A minibinder on a DsrE/DsrF-like protein: strand edge, greasy helix and scattered charge

The target was a DsrE/DsrF-like family protein from Pseudomonadota, and the chosen site set three chemical problems side by side. One part was a β-strand with backbone groups free to pair with another strand. Beside it ran a helix with a small, greasy face, which rewards close-fitting nonpolar side chains. Around both lay charged and polar residues, where a binder's side chain can find a partner or meet its own charge. A 91-residue minibinder had to satisfy all three at once.

Target sequence: MTLIKPAESLFLGLMGSPYSSDWTTTFFRLLPAALAQGCDVTVWTCGNATSITSSLMRRDGDPIHPDSPSHVCAHTMPQMAAGLLAAHPDTLRWYVCSYCMEERGASEQIEGPEIKLPFSFDTYLHQADQALVLGTK

Starting minibinder: SRFYRKKPRFEAELDGRVVLVLTAVQDENGKTTLYLDGSDSVSSLSSDIEIVVVLNALLRLSAENPDELFDAEEFEIEDGDRTARLRREKN

In silico complex, binder last:
Amino acid sequence: MTLIKPAESLFLGLMGSPYSSDWTTTFFRLLPAALAQGCDVTVWTCGNATSITSSLMRRDGDPIHPDSPSHVCAHTMPQMAAGLLAAHPDTLRWYVCSYCMEERGASEQIEGPEIKLPFSFDTYLHQADQALVLGTK
Amino acid sequence: SRFYRKKPRFEAELDGRVVLVLTAVQDENGKTTLYLDGSDSVSSLSSDIEIVVVLNALLRLSAENPDELFDAEEFEIEDGDRTARLRREKN
Repeated sequence: MTLIKPAESLFLGLMGSPYSSDWTTTFFRLLPAALAQGCDVTVWTCGNATSITSSLMRRDGDPIHPDSPSHVCAHTMPQMAAGLLAAHPDTLRWYVCSYCMEERGASEQIEGPEIKLPFSFDTYLHQADQALVLGTK
Repeated sequence: SRFYRKKPRFEAELDGRVVLVLTAVQDENGKTTLYLDGSDSVSSLSSDIEIVVVLNALLRLSAENPDELFDAEEFEIEDGDRTARLRREKN
């Protein structure tokens, strides 16, 4: 009988706008669950998703409860990302594509994410046991 | 053979309800990437337990038999006493 192990590392690639689709709700529910299980998680943001960790984000809807009134949960996406990075310093890595960040005007990033050149995407994707991509429409 | 392999599309079911749609893509080096369709996202999940079952199913998919994604019509992935089903869409 072959011993089969679950994946221990996860790559999460985020491509689309965090304001115009349900994929951000999926992301902010899956990521904490993976981290709570002890997975090593690498997050890569590209395209409009680079704005998730922009320090210029003021207020947005709760991505976990997108249909709820905003007074139910006051956290912004950068605050949620910062909280997860602070809680999981050894298992969560968060990268922002430098080209997309500059192209989209999201150049002011919170502390925690590392800015990387686009070619690093392929390296991180292949290093992980499982690769999931969200936000491609 | 005679045809290029299509990118198989799966509906992930939990308790008879589709909770996630994904597309599997394999690159030239054999790496499989799962693309999650945001229009049928996990936002329909009602509890943290359902999210964990779906996550474990996704994590096991790459670890067990990634090449079977391109040949099979359906997978069952067990996590404890729950079973997630991945059913291949025709078309």

On the target, the strand was residues 130–134, the greasy helix face centred on Leu30, Ala33 and Ala34, and the charged residues included Glu8, Asp22 and Arg29. The starting binder paired its strand 3 with the target strand and laid its helix 1 over the target helix. Both the structures and the verdicts here are computed, not measured: a structure prediction model scored each interface, and its scores decided how each mutation was judged. The baseline is always the best design so far.

The first variant combined Val42→Leu, in a binder loop, with Ile51→Val, on helix 1. Predicted affinity rose, and both mutations entered the baseline. Neither original side chain had a steady contact with the target. Leu42 lay against target Thr26 and Leu30, and its backbone hydrogen-bonded to Arg29; Val51 rested on Arg29. The gain probably reflects added nonpolar contact, though the two mutations were not separated.

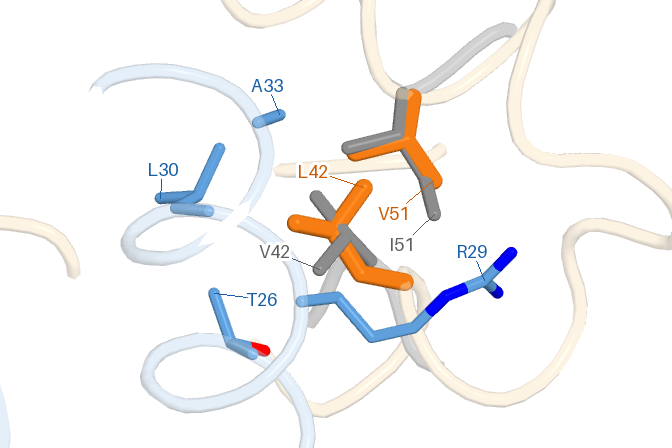
Binder mutations Val42→Leu and Ile51→Val, with the old side chains in gray, the new ones in orange and target residues Thr26, Arg29, Leu30 and Ala33 in blue. The close-ups each come from a single predicted structure, whose polar contacts are dashed; only those that persist from model to model count as bonds in the text.

The next variant changed Tyr35→Ser and Leu36→Asn on strand 3, and Asn56→Gln on helix 1. Together they were predicted to be deleterious, and the baseline stood. Tyr35 had covered target Val133 and Thr136, whereas Ser35 reached only Val133. Asn36 kept its contact with Leu134 and gained backbone pairing, and Gln56 kept the hydrogen bond to Gln37. The smaller residue at 35 is a plausible cause, but the trial does not isolate it.

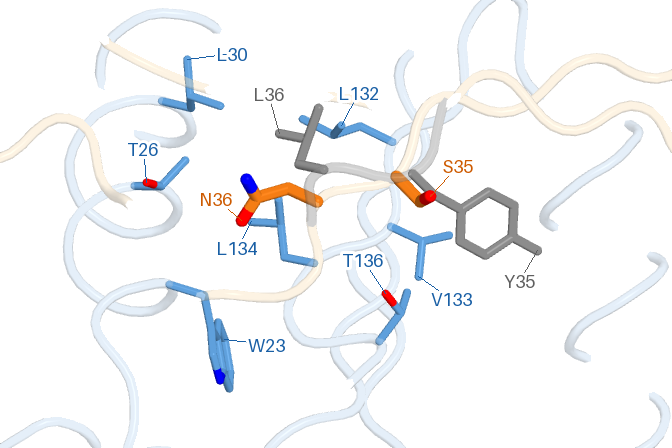
Binder mutations Leu36→Asn and Tyr35→Ser near target residues Trp23, Thr26, Leu30, Leu132, Val133, Leu134 and Thr136.

Val52→Ala, on helix 1, was tested alone and was predicted to be neutral, so it was not carried forward. Val52 had only grazed target Ala33 and Gln37, and Ala52 had no steady contact at all. With so little touching the target there, trimming the side chain probably cost little.

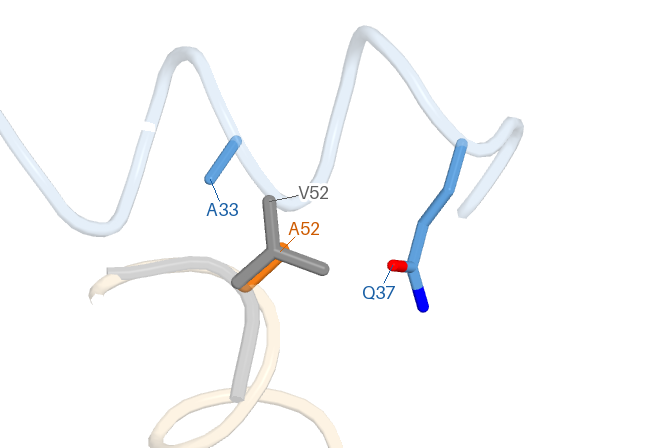
Binder mutation Val52→Ala beside target residues Ala33 and Gln37.

Ser43→Gln, in the loop before helix 1, was also made alone. Predicted affinity stayed about the same, and the baseline kept Ser43. The serine had rested on target Thr25; the longer glutamine did so too and added a hydrogen bond to it. That extra polar contact evidently counted for little in the prediction.

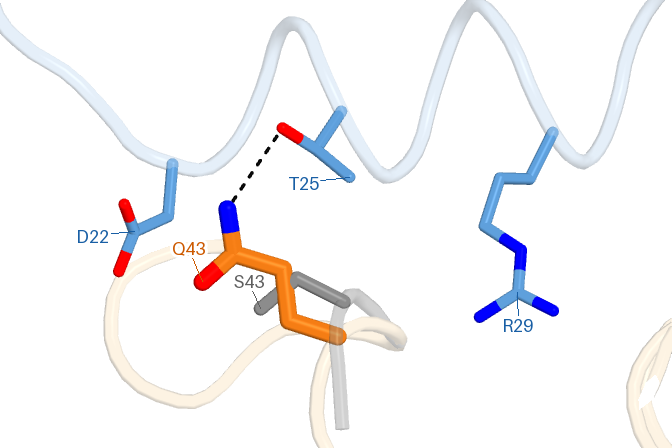
Binder mutation Ser43→Gln near target residues Asp22, Thr25 and Arg29.

Leu34→Ser, on strand 3, was paired with Arg60→Ile, on helix 1. Predicted affinity fell, and neither mutation was kept. Ser34 preserved the backbone pairing with target Ala131 and Val133 but lost the side-chain contact with Gln130 and Leu132. At the other position, Arg60 had lain against Pro6, while Ile60 only skimmed Lys5. Lost nonpolar contact at Leu132 may explain part of the fall, though the second mutation clouds the reading.

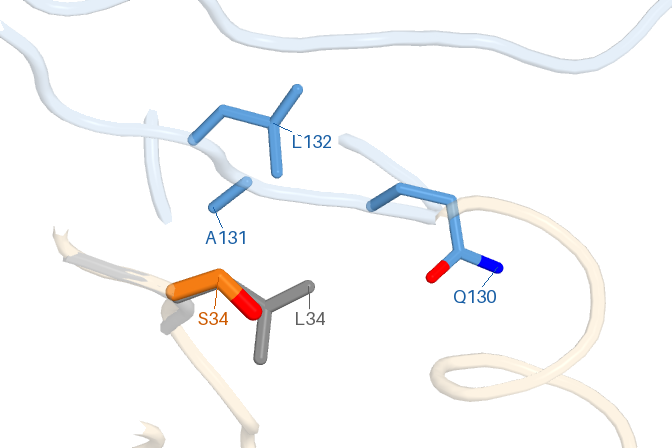
Binder mutation Leu34→Ser near target residues Gln130, Ala131 and Leu132.

Ala63→Lys placed a charge on helix 1 and was predicted to be neutral; the baseline was unchanged. Ala63 had no steady contact, while Lys63 formed a salt bridge with target Glu8. Elsewhere, binder Leu58 lost its contact with Leu30, which may have offset the new charge pair.

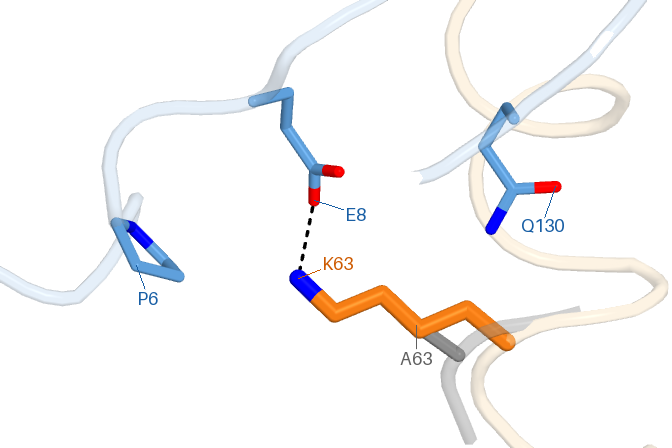
Binder mutation Ala63→Lys near target residues Pro6, Glu8 and Gln130.

Asp40→Arg, in the loop after strand 3, was a single mutation. It was predicted to be beneficial and became part of the baseline. Asp40 had sat against target Asp22, negative beside negative. Arg40 made only a glancing contact with Thr26, so the likeliest reason is the removal of a repulsion rather than the gain of a strong new contact.

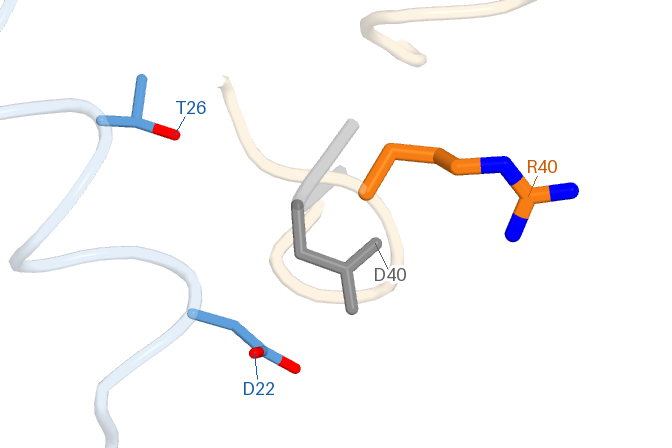
Binder mutation Asp40→Arg near target residues Asp22 and Thr26.

Asp27→Thr, on strand 2, came together with Leu58→Tyr, on helix 1. Predicted affinity fell sharply, and both were dropped. In the baseline, Asp27 hydrogen-bonded to target His126, while Leu58 lay on Leu30 and its backbone hydrogen-bonded to Gln130. The model could not place the variant reliably on the target, so no new contacts can be read. Loss of the acidic partner for His126 and a bulkier ring near Leu30 are both possible causes.

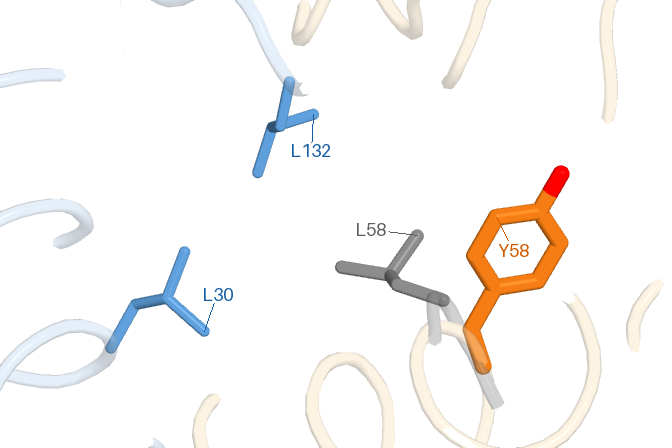
Binder mutation Leu58→Tyr near target residues Leu30 and Leu132.

Leu55→Glu and Ser62→Phe, both on helix 1, were tried as a pair. The pair was predicted to be strongly deleterious, and the baseline stayed put. Leu55 had nestled against target Leu30, Ala33 and Ala34; Ser62 had hydrogen-bonded to Gln130 and to the backbone of Asp129. Again the predicted placement was unreliable. A negative charge facing that greasy patch is a likely problem, but the share owed to Phe62 is unknown.

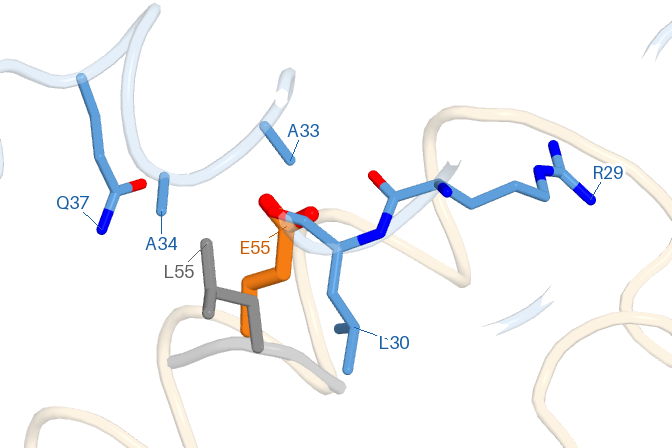
Binder mutation Leu55→Glu, laid onto the earlier design's pose, near target residues Arg29, Leu30, Ala33, Ala34 and Gln37.

Lys31→Leu, on strand 3, was combined with Leu42→Met, in the loop. Predicted affinity dropped by a wide margin, and neither was adopted. Lys31 had hydrogen-bonded to the backbone of target Leu125 and Ala128; Leu31 still lay against Leu125 and His126 but could not replace those bonds. Met42 kept Thr26 but lost Leu30 and the backbone hydrogen bonds to Thr26 and Arg29. Both losses may have contributed.

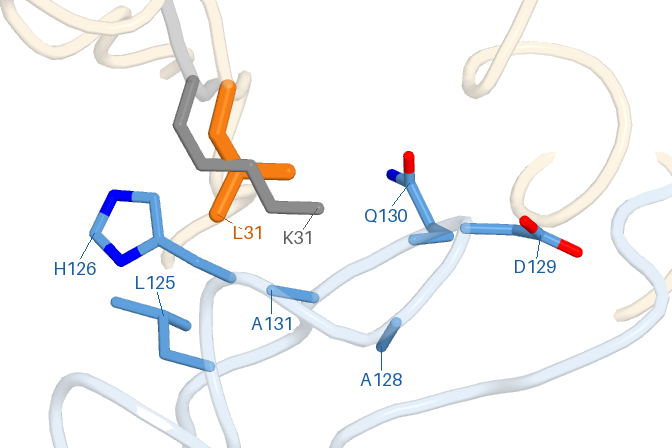
Binder mutation Lys31→Leu near target residues Leu125, His126, Ala128, Asp129, Gln130 and Ala131.

Another variant joined Asp27→Glu, on strand 2, to Ser39→Glu and Ser44→Pro, in loops. It was predicted to be far worse than the baseline, which was retained. Glu27 kept the negative charge and touched target Leu125 and His126, but the hydrogen bond to His126 was gone. Glu39 found no steady contact, and Pro44 just met Arg29. The longer acid may fit His126 less well, yet the contacts alone do not account for so large a fall.

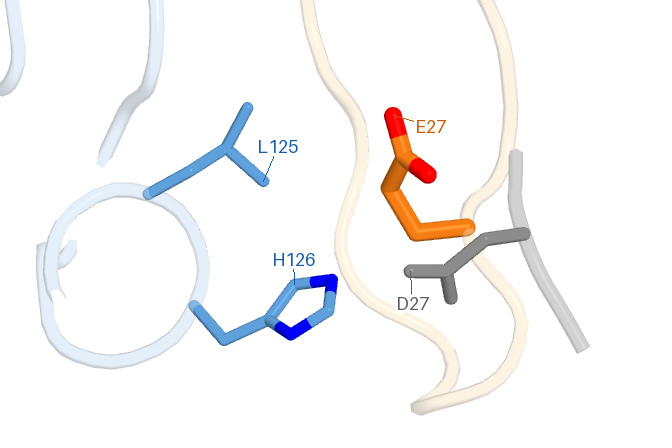
Binder mutation Asp27→Glu near target residues Leu125 and His126.

Lys31→Arg returned to strand 3, this time with Asp37→Pro in the following loop. Predicted affinity again fell steeply, and the baseline held. Arg31 kept the positive charge and hydrogen-bonded to the backbone of target Leu125, His126, Ala128 and Asp129, more widely than Lys31 had. Pro37, like Asp37, had only marginal contact. The contacts do not explain the result; a larger side chain at 31 or the rigid proline could be responsible.

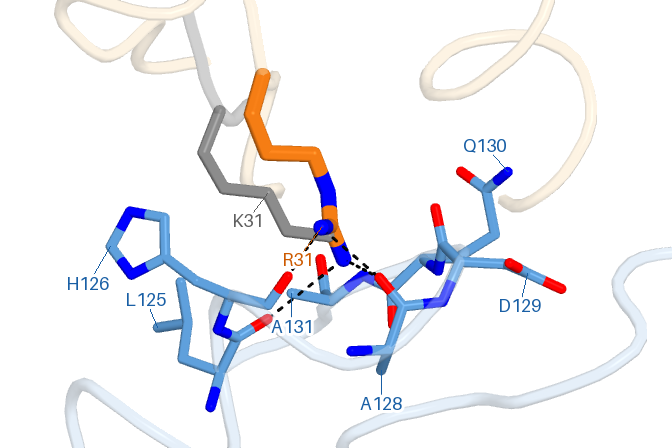
Binder mutation Lys31→Arg near target residues Leu125, His126, Ala128, Asp129, Gln130 and Ala131.

Leu34→Met, on strand 3, was tested with Leu55→Asp and Leu58→Ile, on helix 1. This variant was predicted to be severely deleterious and was set aside. The baseline leucines had covered target Leu132, Leu30, Ala33 and Ala34 between them, but no dependable placement emerged for the variant. Since Met34 and Ile58 are still nonpolar, the charge of Asp55 on the greasy patch is the leading suspect, though not an isolated one.

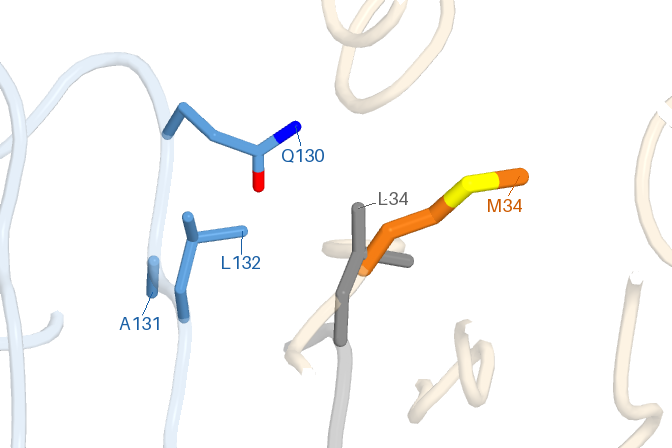
Binder mutation Leu34→Met, laid onto the earlier design's pose, near target residues Gln130, Ala131 and Leu132.

Leu42→Glu, in the loop, was combined with Leu59→Trp and Ala63→Val, on helix 1. Predicted affinity fell, leaving the baseline as it was. Glu42 gave up target Thr26, Leu30 and Arg29 and lay against Asp22, another negative residue. Trp59 moved from Ala7, Leu10 and Gln130 to Ile4, Lys5 and Pro6, Val63 made no steady contact, and the whole binder shifted. The acid beside Asp22 is a reasonable suspect among the three.

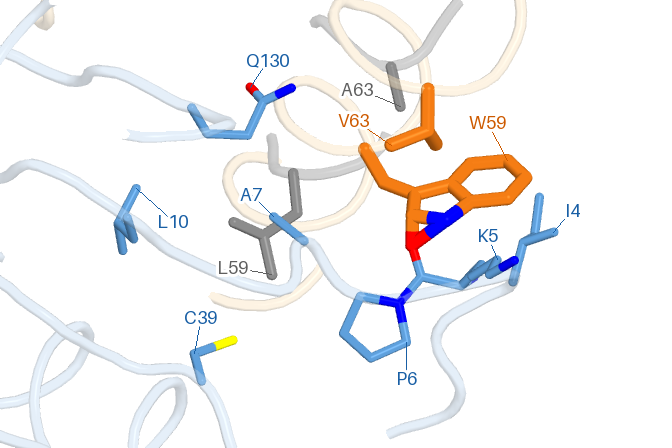
Binder mutations Leu59→Trp and Ala63→Val near target residues Ile4, Lys5, Pro6, Ala7, Leu10, Cys39 and Gln130.

Arg40→Lys, in the loop, was joined by Leu59→Arg and Ser62→Leu, on helix 1. The set was predicted to be beneficial, and all three entered the baseline. Lys40 touched Thr26 as lightly as Arg40 had. Arg59 traded nonpolar contacts for a salt bridge with target Glu8 and a hydrogen bond to Gln130, while Leu62 gave up hydrogen bonds and rested on Gln130. Opposite charges at 59 and Glu8 offer a sensible reason, but the three effects were not separated.

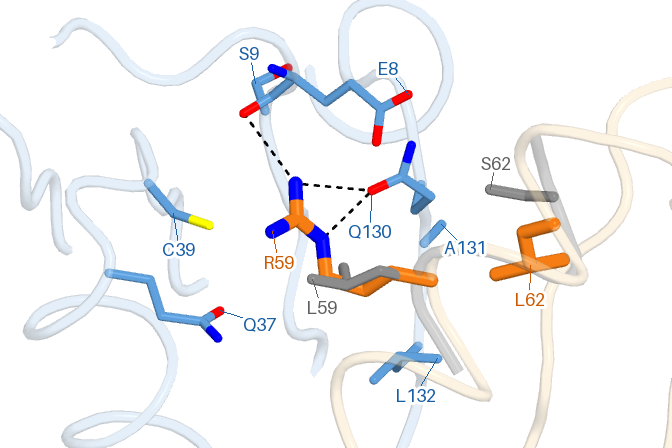
Binder mutations Leu59→Arg and Ser62→Leu near target residues Glu8, Ser9, Gln37, Cys39, Gln130, Ala131 and Leu132.

Asp37→Asn, in the loop, and Asn56→Phe, on helix 1, were tried together. They were predicted to be deleterious, and neither was kept. Asn56 had hydrogen-bonded to target Gln37, which Phe56 merely brushed; Asn37 had slight contact with Trp23 and Thr136. Losing a polar partner for Gln37 probably hurt, with some doubt left by the change at 37.

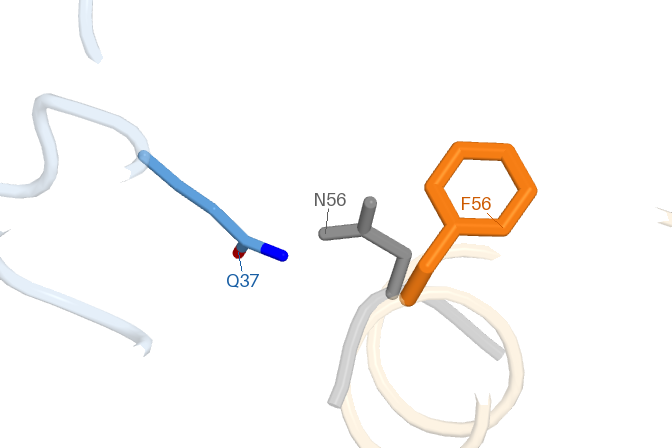
Binder mutation Asn56→Phe near target residue Gln37.

The best design overall was therefore the baseline carrying Leu42, Val51, Lys40, Arg59 and Leu62, and its predicted affinity was far above that of the starting binder.

Final minibinder: SRFYRKKPRFEAELDGRVVLVLTAVQDENGKTTLYLDGSKSLSSLSSDIEVVVVLNALRRLLAENPDELFDAEEFEIEDGDRTARLRREKN

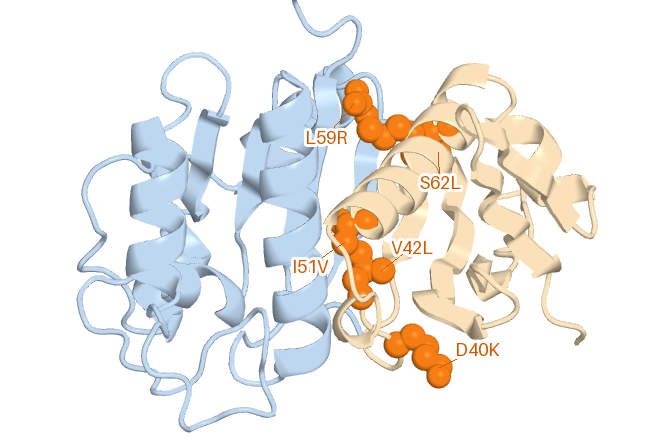
The whole final complex, with the target in pale blue, the binder in pale orange and the side chains that differ from the start as orange spheres.

For this target, the predictions favor a binder that pairs strand 3 with the target strand at Ala131 and Val133 and keeps nonpolar side chains at 34 and 35, over Leu132 and Val133. On helix 1, position 55 appears to need a greasy residue against Leu30, Ala33 and Ala34: both acids tried there went with a collapse in the prediction, though always alongside other mutations. Leucine was the best residue tried at 42, where methionine and glutamate both came in losing combinations. Polar positions look more exacting. Asp27 facing His126 and Lys31 facing the backbone near Leu125 and Ala128 are best left alone, since even their like-charged replacements came in variants that fell far, and Asn56 suits Gln37. Near Asp22, an acid at 40 is best avoided; this is the clearest charge lesson, because Asp40→Arg was tested alone. Near Glu8, a positive residue at 59 looks useful, but the neutral result for Lys63 warns that a salt bridge by itself may add nothing. Positions 43, 52 and 63 tolerated the single changes tried, so they seem to offer freedom more than affinity.